# Reshaping a minibinder against an Actinomycetes integrase

The target is an integrase from Actinomycetes, possibly just one domain of it: MCPGSGVKAHRLAGLLLLLYAQWPAAISRLTVDHIEETGGAVRIHLGAVPVELPAPVAELALQQVAIRRSHAVLGRTDARWLFPGGQPGRPISAWAMGERLRKLGIRLTEARSTALFQLATELPAAVLARTLGIDITVAVKWQRAAAGDWGTYAADVSRRLSSQD

The starting design is an 82-residue minibinder: MSFNLDESEVEEFARKNGLEVEITESSDGSSITVRFRDKDGNVIDVHLPSSVIRQYRKSGIDVADAVIVMAHILKRLARLAR

The predicted pose of the binder on its target:
């Protein structure tokens, strides 16, 4: 076992938060069946409508699925989960997932809020809800926040964080 | 060198996909924007605050790859809105 291999194995989870705005709780609940390979494309089921993964993310997803399926052949009871935990048959907990991402250097709330703002700037709330599994009321709130430009958002957040610290 | 973005990698991606790209830094140096424009004039902006770039680097994520992936995500999800 190599600790550095553990860091590389968590890169997929990091990308799901940083690029797809997924909370650790949602990431921890993913199964191998949420990753679908059909017609030469790899898709992930985060909401009602699957999302095609670009090649670099798709490669990581397929690698993780292959590892978990090899564990299934060996009879491991947790093999359905994309990210295993410490308890037999259970996935990684949301807490443990969050801790892994923080150890990678990710500031969870800031990173997800930035990803949401980026996505909401370009996409309707209904699309965010259907594809990313984001609650529609949350998506609408971020859509309204994104109606301002990026510079205004960044300045407002920076000012408020400084005053609370 | 606060952002450490491999601009040539982003520009090569844009060229291969028939996209124009413009990379600009905010006046205070705290962020960059990578703007992709297709031949029809459609624009996608990827915004990278310095704090997020640092998080990519710490997590082992190549910043140019992250920009390229985000552009793909935005383009593909926008098509589902139709």
């Amino acid at each position: 076992m190599c600790p550095g291999s553990g860091v590389k194995a968590h890169r997929l989870a990091g990308l799901l938060l940083l690029l797809y705005a997924q909370w650790p709780a949602a990431i921890s609940r993913l199964t191998v069946d949420h990753i679908e390979e059909t017609g030469g494309a790899v898709r992930i089921h985060l909401g009602a409508v699957p999302v095609e993964l670009p090649a670099p993310v798709a490669e990581l997803a397929l690698q993780q699925v292959a590892i978990r399926r090899s564990h299934a052949v060996l009879g491991r009871t947790d093999a359905r989960w994309l990210f295993p935990g410490g308890q037999p048959g259970r996935p990684i907990s949301a807490w443990a997932m969050g801790e892994r991402l923080r150890k990678l250097g990710i500031r969870l709330t800031e990173a997800r809020s930035t990803a949401l703002f980026q996505l909401a700037t370009e996409l309707p709330a209904a699309v965010l809800a259907r594809t990313l599994g984001i609650d529609i009321t949350v998506a609408v709130k971020w859509q309204r926040a994104a109606a301002g430009d990026w510079g205004t958002y960044a300045a407002d957040v920076s000012r408020r964080l400084s005053s609370q610290d | 060198m606060s952002f450490n973005l491999d601009e040539s990698e982003v520009e090569e991606f844009a060229r291969k996909n028939g996209l124009e790209v413009e990379i600009t830094e905010s006046s205070d140096g705290s962020s960059i924007t990578v703007r992709f424009r297709d031949k029809d004039g459609n624009v996608i902006d990827v915004h990278l605050p310095s704090s997020v770039i640092r998080q990519y680097r710490k997590s082992g994520i190549d910043v140019a790859d992250a920009v390229i992936v985000m552009a793909h995500i935005l383009k593909r999800l926008a098509r589902l809105a139709r």

Every structure and every effect on binding described here is a computed prediction rather than a measurement.

## The binder's second and third helices

Round 1 makes the replacement H72F in the binder's third helix, and predicted affinity decreases. H72 rests against the target's P54. Phenylalanine keeps that contact and spreads onto the target's E52 and L53, while the binder's G60 gains a backbone hydrogen bond to the target's R11. However, the binder's R76 stops packing against E52, so the larger ring may be gaining surface at a neighbour's expense. The starting design remains the template, the best design so far and the one on which the next replacement is made.

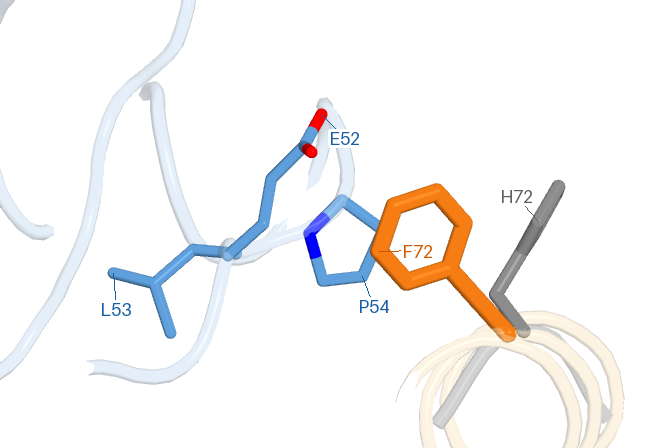
H72F, with the old side chain in gray, the new one in orange and the target's E52, L53 and P54 in blue. Only one of the repeated predictions is pictured each time, with dashes for its possible hydrogen bonds; the text follows the consensus of the predictions, so the two can differ.

Round 2 tries S51R in the second helix. Predicted affinity decreases sharply. The serine forms a hydrogen bond with the target's E110, and although arginine could in principle pair with that glutamate, the binder no longer has a reliable predicted placement. A plausible reading is that the site suits a short polar group, and that a long, positive side chain fits poorly near the target's R107. S51 stays.

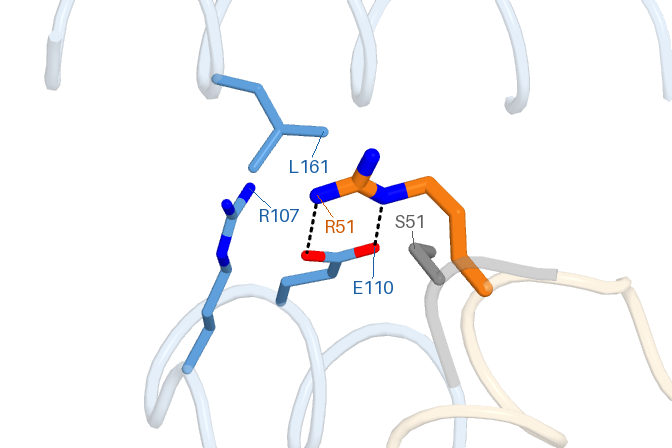
S51R beside the target's R107, E110 and L161.

With V69Q, back in the third helix, round 3 brings a decrease in predicted affinity. Valine sits against a nonpolar patch made of the target's L19, P54, P56 and V57. Glutamine still touches the prolines and adds a hydrogen bond to the backbone of the target's A55, but it lets go of L19 and V57. The new bond apparently does not repay the cost of putting an amide in greasy surroundings, and the replacement is dropped.

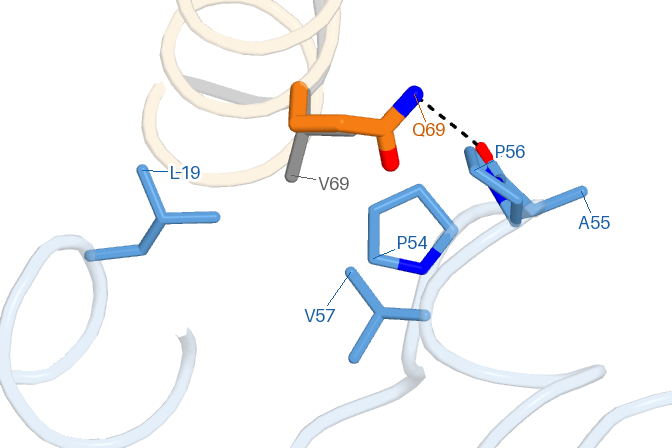
V69Q among the target's L19, P54, A55, P56 and V57.

Round 4 puts Q55L into the second helix, and predicted affinity decreases steeply. Q55 lies along the target's I106 and R107 and hydrogen-bonds to the backbone of R107. Leucine has similar bulk, but its side chain cannot form such a bond, and the modelled complex becomes uncertain. This suggests that the amide helps fix the helix in place. The template is unchanged.

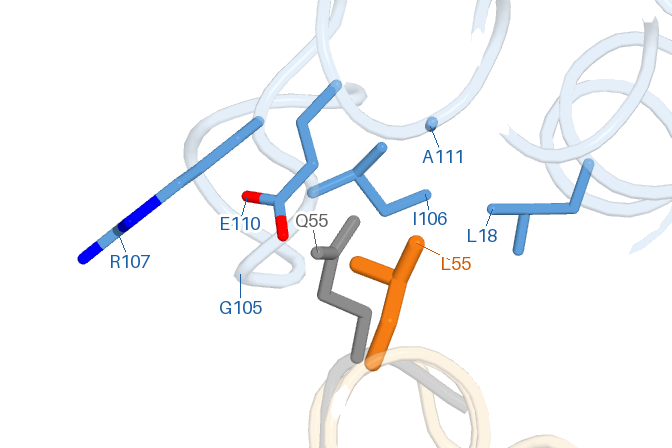
Q55L with the target's L18, I106, R107 and E110 around it.

## The binder's third strand

In round 5, H47S causes a large decrease in predicted affinity. H47 makes a backbone hydrogen bond to the target's Q118 and leans against the target's W150. Serine has the same backbone groups but nothing like a ring to lay against tryptophan, and no dependable binding arrangement emerges. The histidine side chain may help hold the strand where its backbone can meet the target, and it is retained.

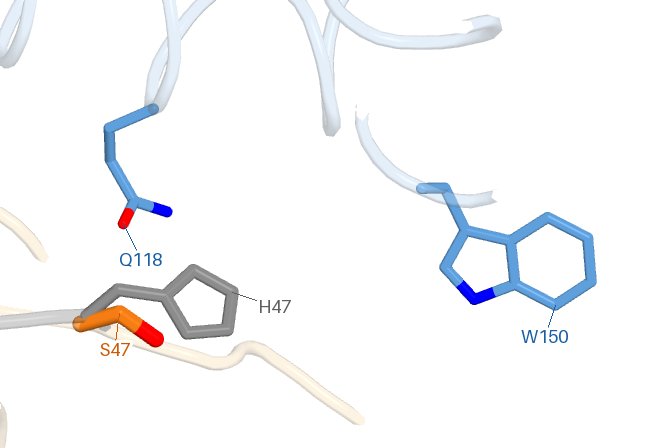
H47S next to the target's Q118 and W150.

Round 6 moves along the strand to I44R, which leaves predicted affinity about the same. Isoleucine only grazes the target's E122, whereas arginine forms a salt bridge with it. Charge pairs at the edge of an interface often earn little, because both partners already interact well with water, and that may be the case here. The template keeps I44.

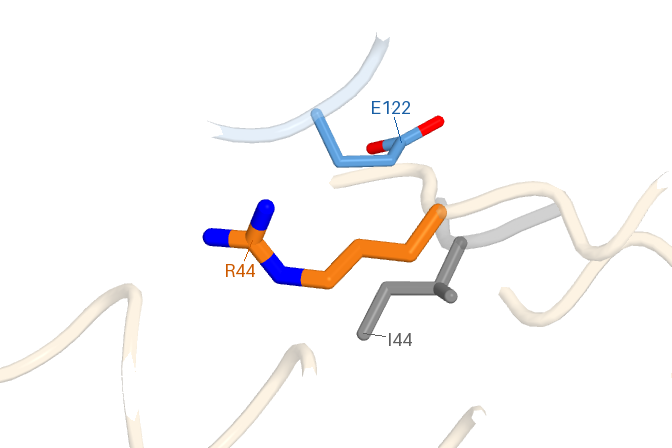
I44R and the target's E122.

## The C-terminal part of the third helix

Round 7 introduces L77F, and predicted affinity decreases. L77 nestles among the target's V51, L123 and T131. Phenylalanine keeps those partners and also reaches the target's L132, while the binder's G60 gains a backbone hydrogen bond to the target's R11. The added contacts do not explain the loss, though a rigid, flat ring may match this hollow less well than a branched side chain. Leucine stays.

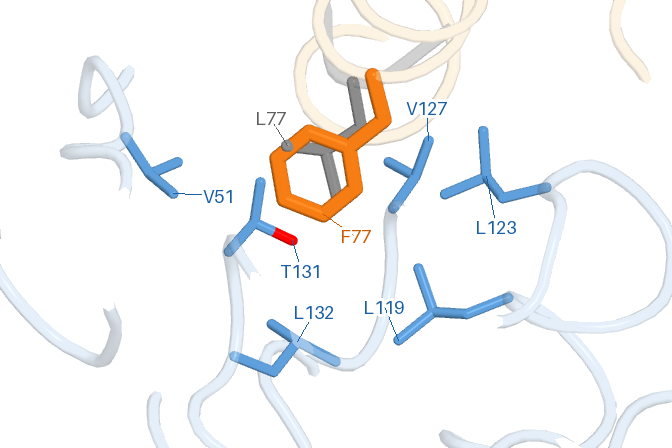
L77F among the target's V51, L123, T131 and L132.

A turn further along, round 8 tests A81Y, for a decrease in predicted affinity. The alanine's methyl group tucks against the target's P124, but tyrosine finds no lasting contact with the target. It seems too large to take over that close approach, so A81 is kept.

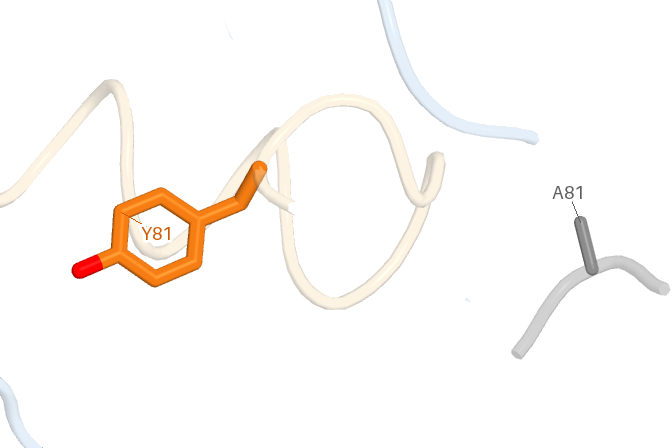
A81Y, with the old binder laid onto the new pose and no target residue near enough to draw.

## The binder's strands

Round 9 makes I44V in the third strand. Predicted affinity decreases. Isoleucine and valine both merely brush the target's E122, so the contacts offer no explanation. Since the long arginine is tolerated here, the shorter side chain might give less support to the binder's own structure, but that is a guess. The replacement is set aside.

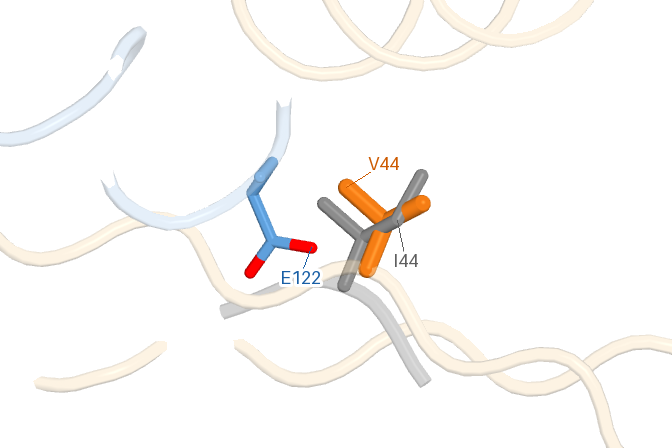
I44V near the target's E122.

Round 10 places V21P in the first strand, and predicted affinity increases. Neither residue has a consistent contact with the target, and elsewhere the binder's R76 stops packing against the target's E52, which does not account for a gain. Proline restricts the backbone, so it may act indirectly by adjusting how the binder presents its binding face. The design with V21P becomes the template.

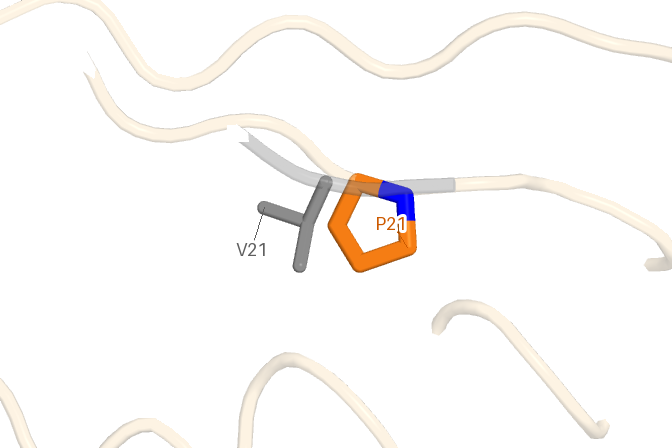
V21P, with no target residue close enough to be shown.

## Polar and nonpolar sites on the helical face

Round 11 applies Q55A to the new template, and predicted affinity decreases greatly. In this template, Q55 lies against the target's R107 and hydrogen-bonds to both the R107 backbone and the target's E110. Alanine gives up those bonds and touches the target's L18 and I106 instead.

The surrounding contacts shift too. The binder's Y56 gains the target's L15, its I73 gains P54, and its K58 moves from G105 to L104. Meanwhile the binder's P49 leaves the target's W150, and its S59 loses a backbone hydrogen bond with L104. The new packing appears to be a poor substitute for the polar anchoring, and Q55 stays.

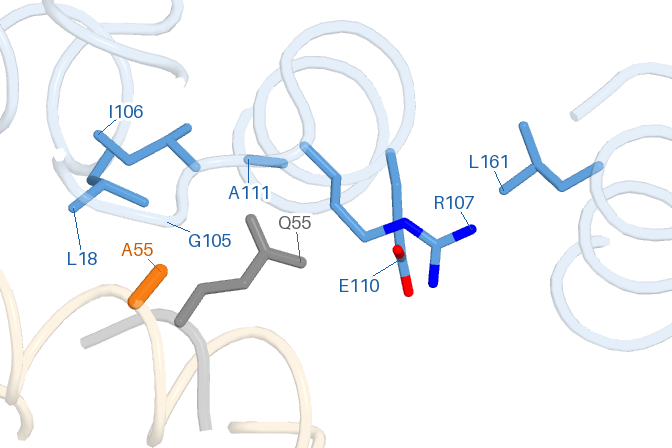
Q55A with the target's L18, I106, R107 and E110 nearby.

For L77E, in round 12, the result is a steep decrease in predicted affinity. Leucine fits against the target's V51, L123 and T131, while the glutamate variant cannot be placed on the target with any certainty. Burying a charge in this largely nonpolar site is probably costly, and the target's nearby E52 may add repulsion. The replacement is not carried forward.

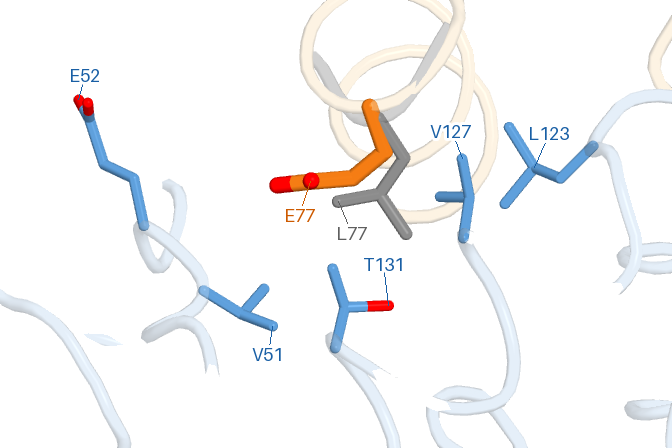
L77E beside the target's V51, E52, L123 and T131.

Round 13 repeats Q55L, now with P21 present. Predicted affinity again decreases sharply. Where glutamine bonds to the target's E110 and the backbone of R107, leucine leaves the binder without a trustworthy position. With both a small and a larger nonpolar residue faring badly, hydrogen bonding looks like the main job of this side chain. The template holds on to Q55.

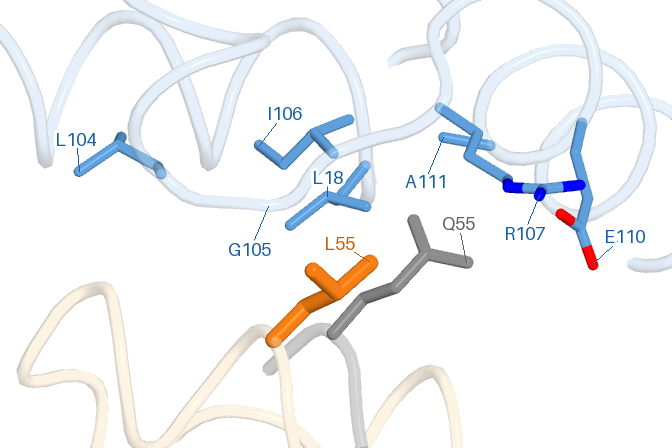
Q55L among the target's L18, L104, I106, R107 and E110.

Round 14 makes V69A in the third helix, and predicted affinity increases greatly. Valine touches the target's L19, P54, P56 and V57, and alanine keeps only L19 and P54. The second helix gains contacts, however: the binder's V52 meets the target's E110, and its Q55 settles against L18 and I106. In exchange, the binder's H47 and P49 lose their respective hydrogen bond and packing with the target's W150, and its S59 loses the backbone bond with L104.

One interpretation is that the smaller side chain lets the helices seat more comfortably. That also fits the result with glutamine, which is both longer and more polar than valine. V69A joins V21P in the template.

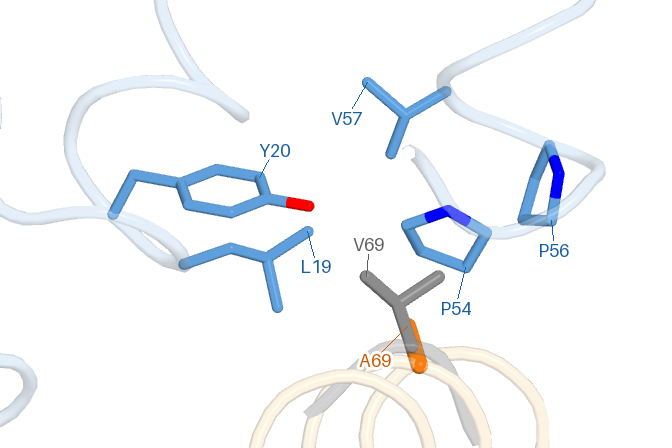
V69A against the target's L19, Y20, P54, P56 and V57.

Round 15 tries L77I, and predicted affinity is essentially unchanged. Isoleucine meets the same target residues as leucine, V51, L123 and T131, and the binder's L80 picks up a contact with the target's V49. Set beside phenylalanine and glutamate, this suggests that the site prefers a medium-sized aliphatic side chain, wherever it branches. The template keeps L77.

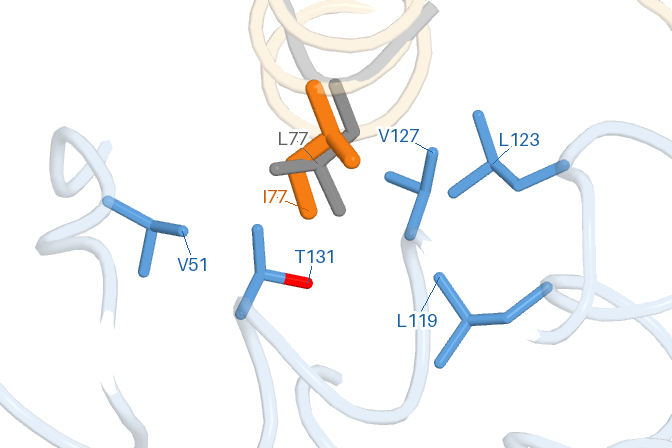
L77I among the target's V51, L119, L123, V127 and T131.

## The interface as a whole

The best design carries V21P and V69A, and its predicted affinity is far higher than that of the starting design. Its sequence is: MSFNLDESEVEEFARKNGLEPEITESSDGSSITVRFRDKDGNVIDVHLPSSVIRQYRKSGIDVADAVIAMAHILKRLARLAR

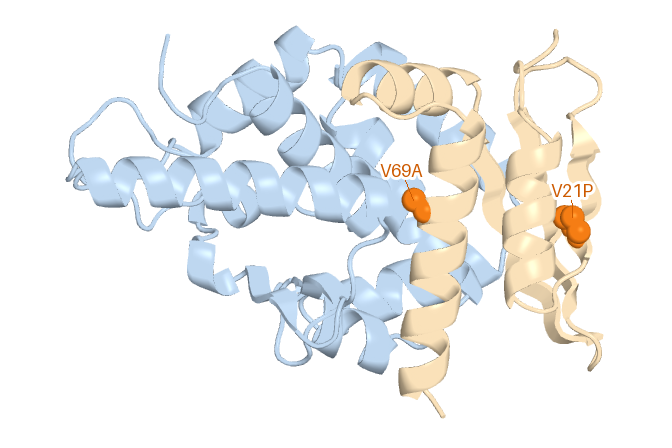
The final complex, with the target in pale blue, the binder in pale orange and the side chains changed by V21P and V69A as orange spheres.

The predictions favor a binder that covers the target's nonpolar surface with side chains of well-matched size. On the binder's third helix, A69, M70 and I73 gather around the target's L19, while L74 and L77 meet the area around L123. Position 69 does best small and nonpolar, position 77 suits leucine or isoleucine, and position 81 does better with alanine than tyrosine. Histidine is preferred to phenylalanine at position 72.

They also favor specific polar anchors beside that surface. The binder's S51 offers a short hydrogen-bonding group to the target's E110, and its Q55 offers an amide to E110 and the R107 backbone. On the third strand, D45 and H47 make backbone hydrogen bonds to the target's Q118, with histidine strongly preferred to serine at position 47. Away from the interface, proline is favored at position 21, for reasons the contacts do not reveal.

The predictions weigh against bulky aromatic replacements along the third helix, glutamine or glutamate in its nonpolar sites, arginine at position 51, nonpolar residues at position 55 and valine at position 44. An added contact or salt bridge does not by itself raise predicted affinity against this target, and a smaller side chain can serve better than one that touches more.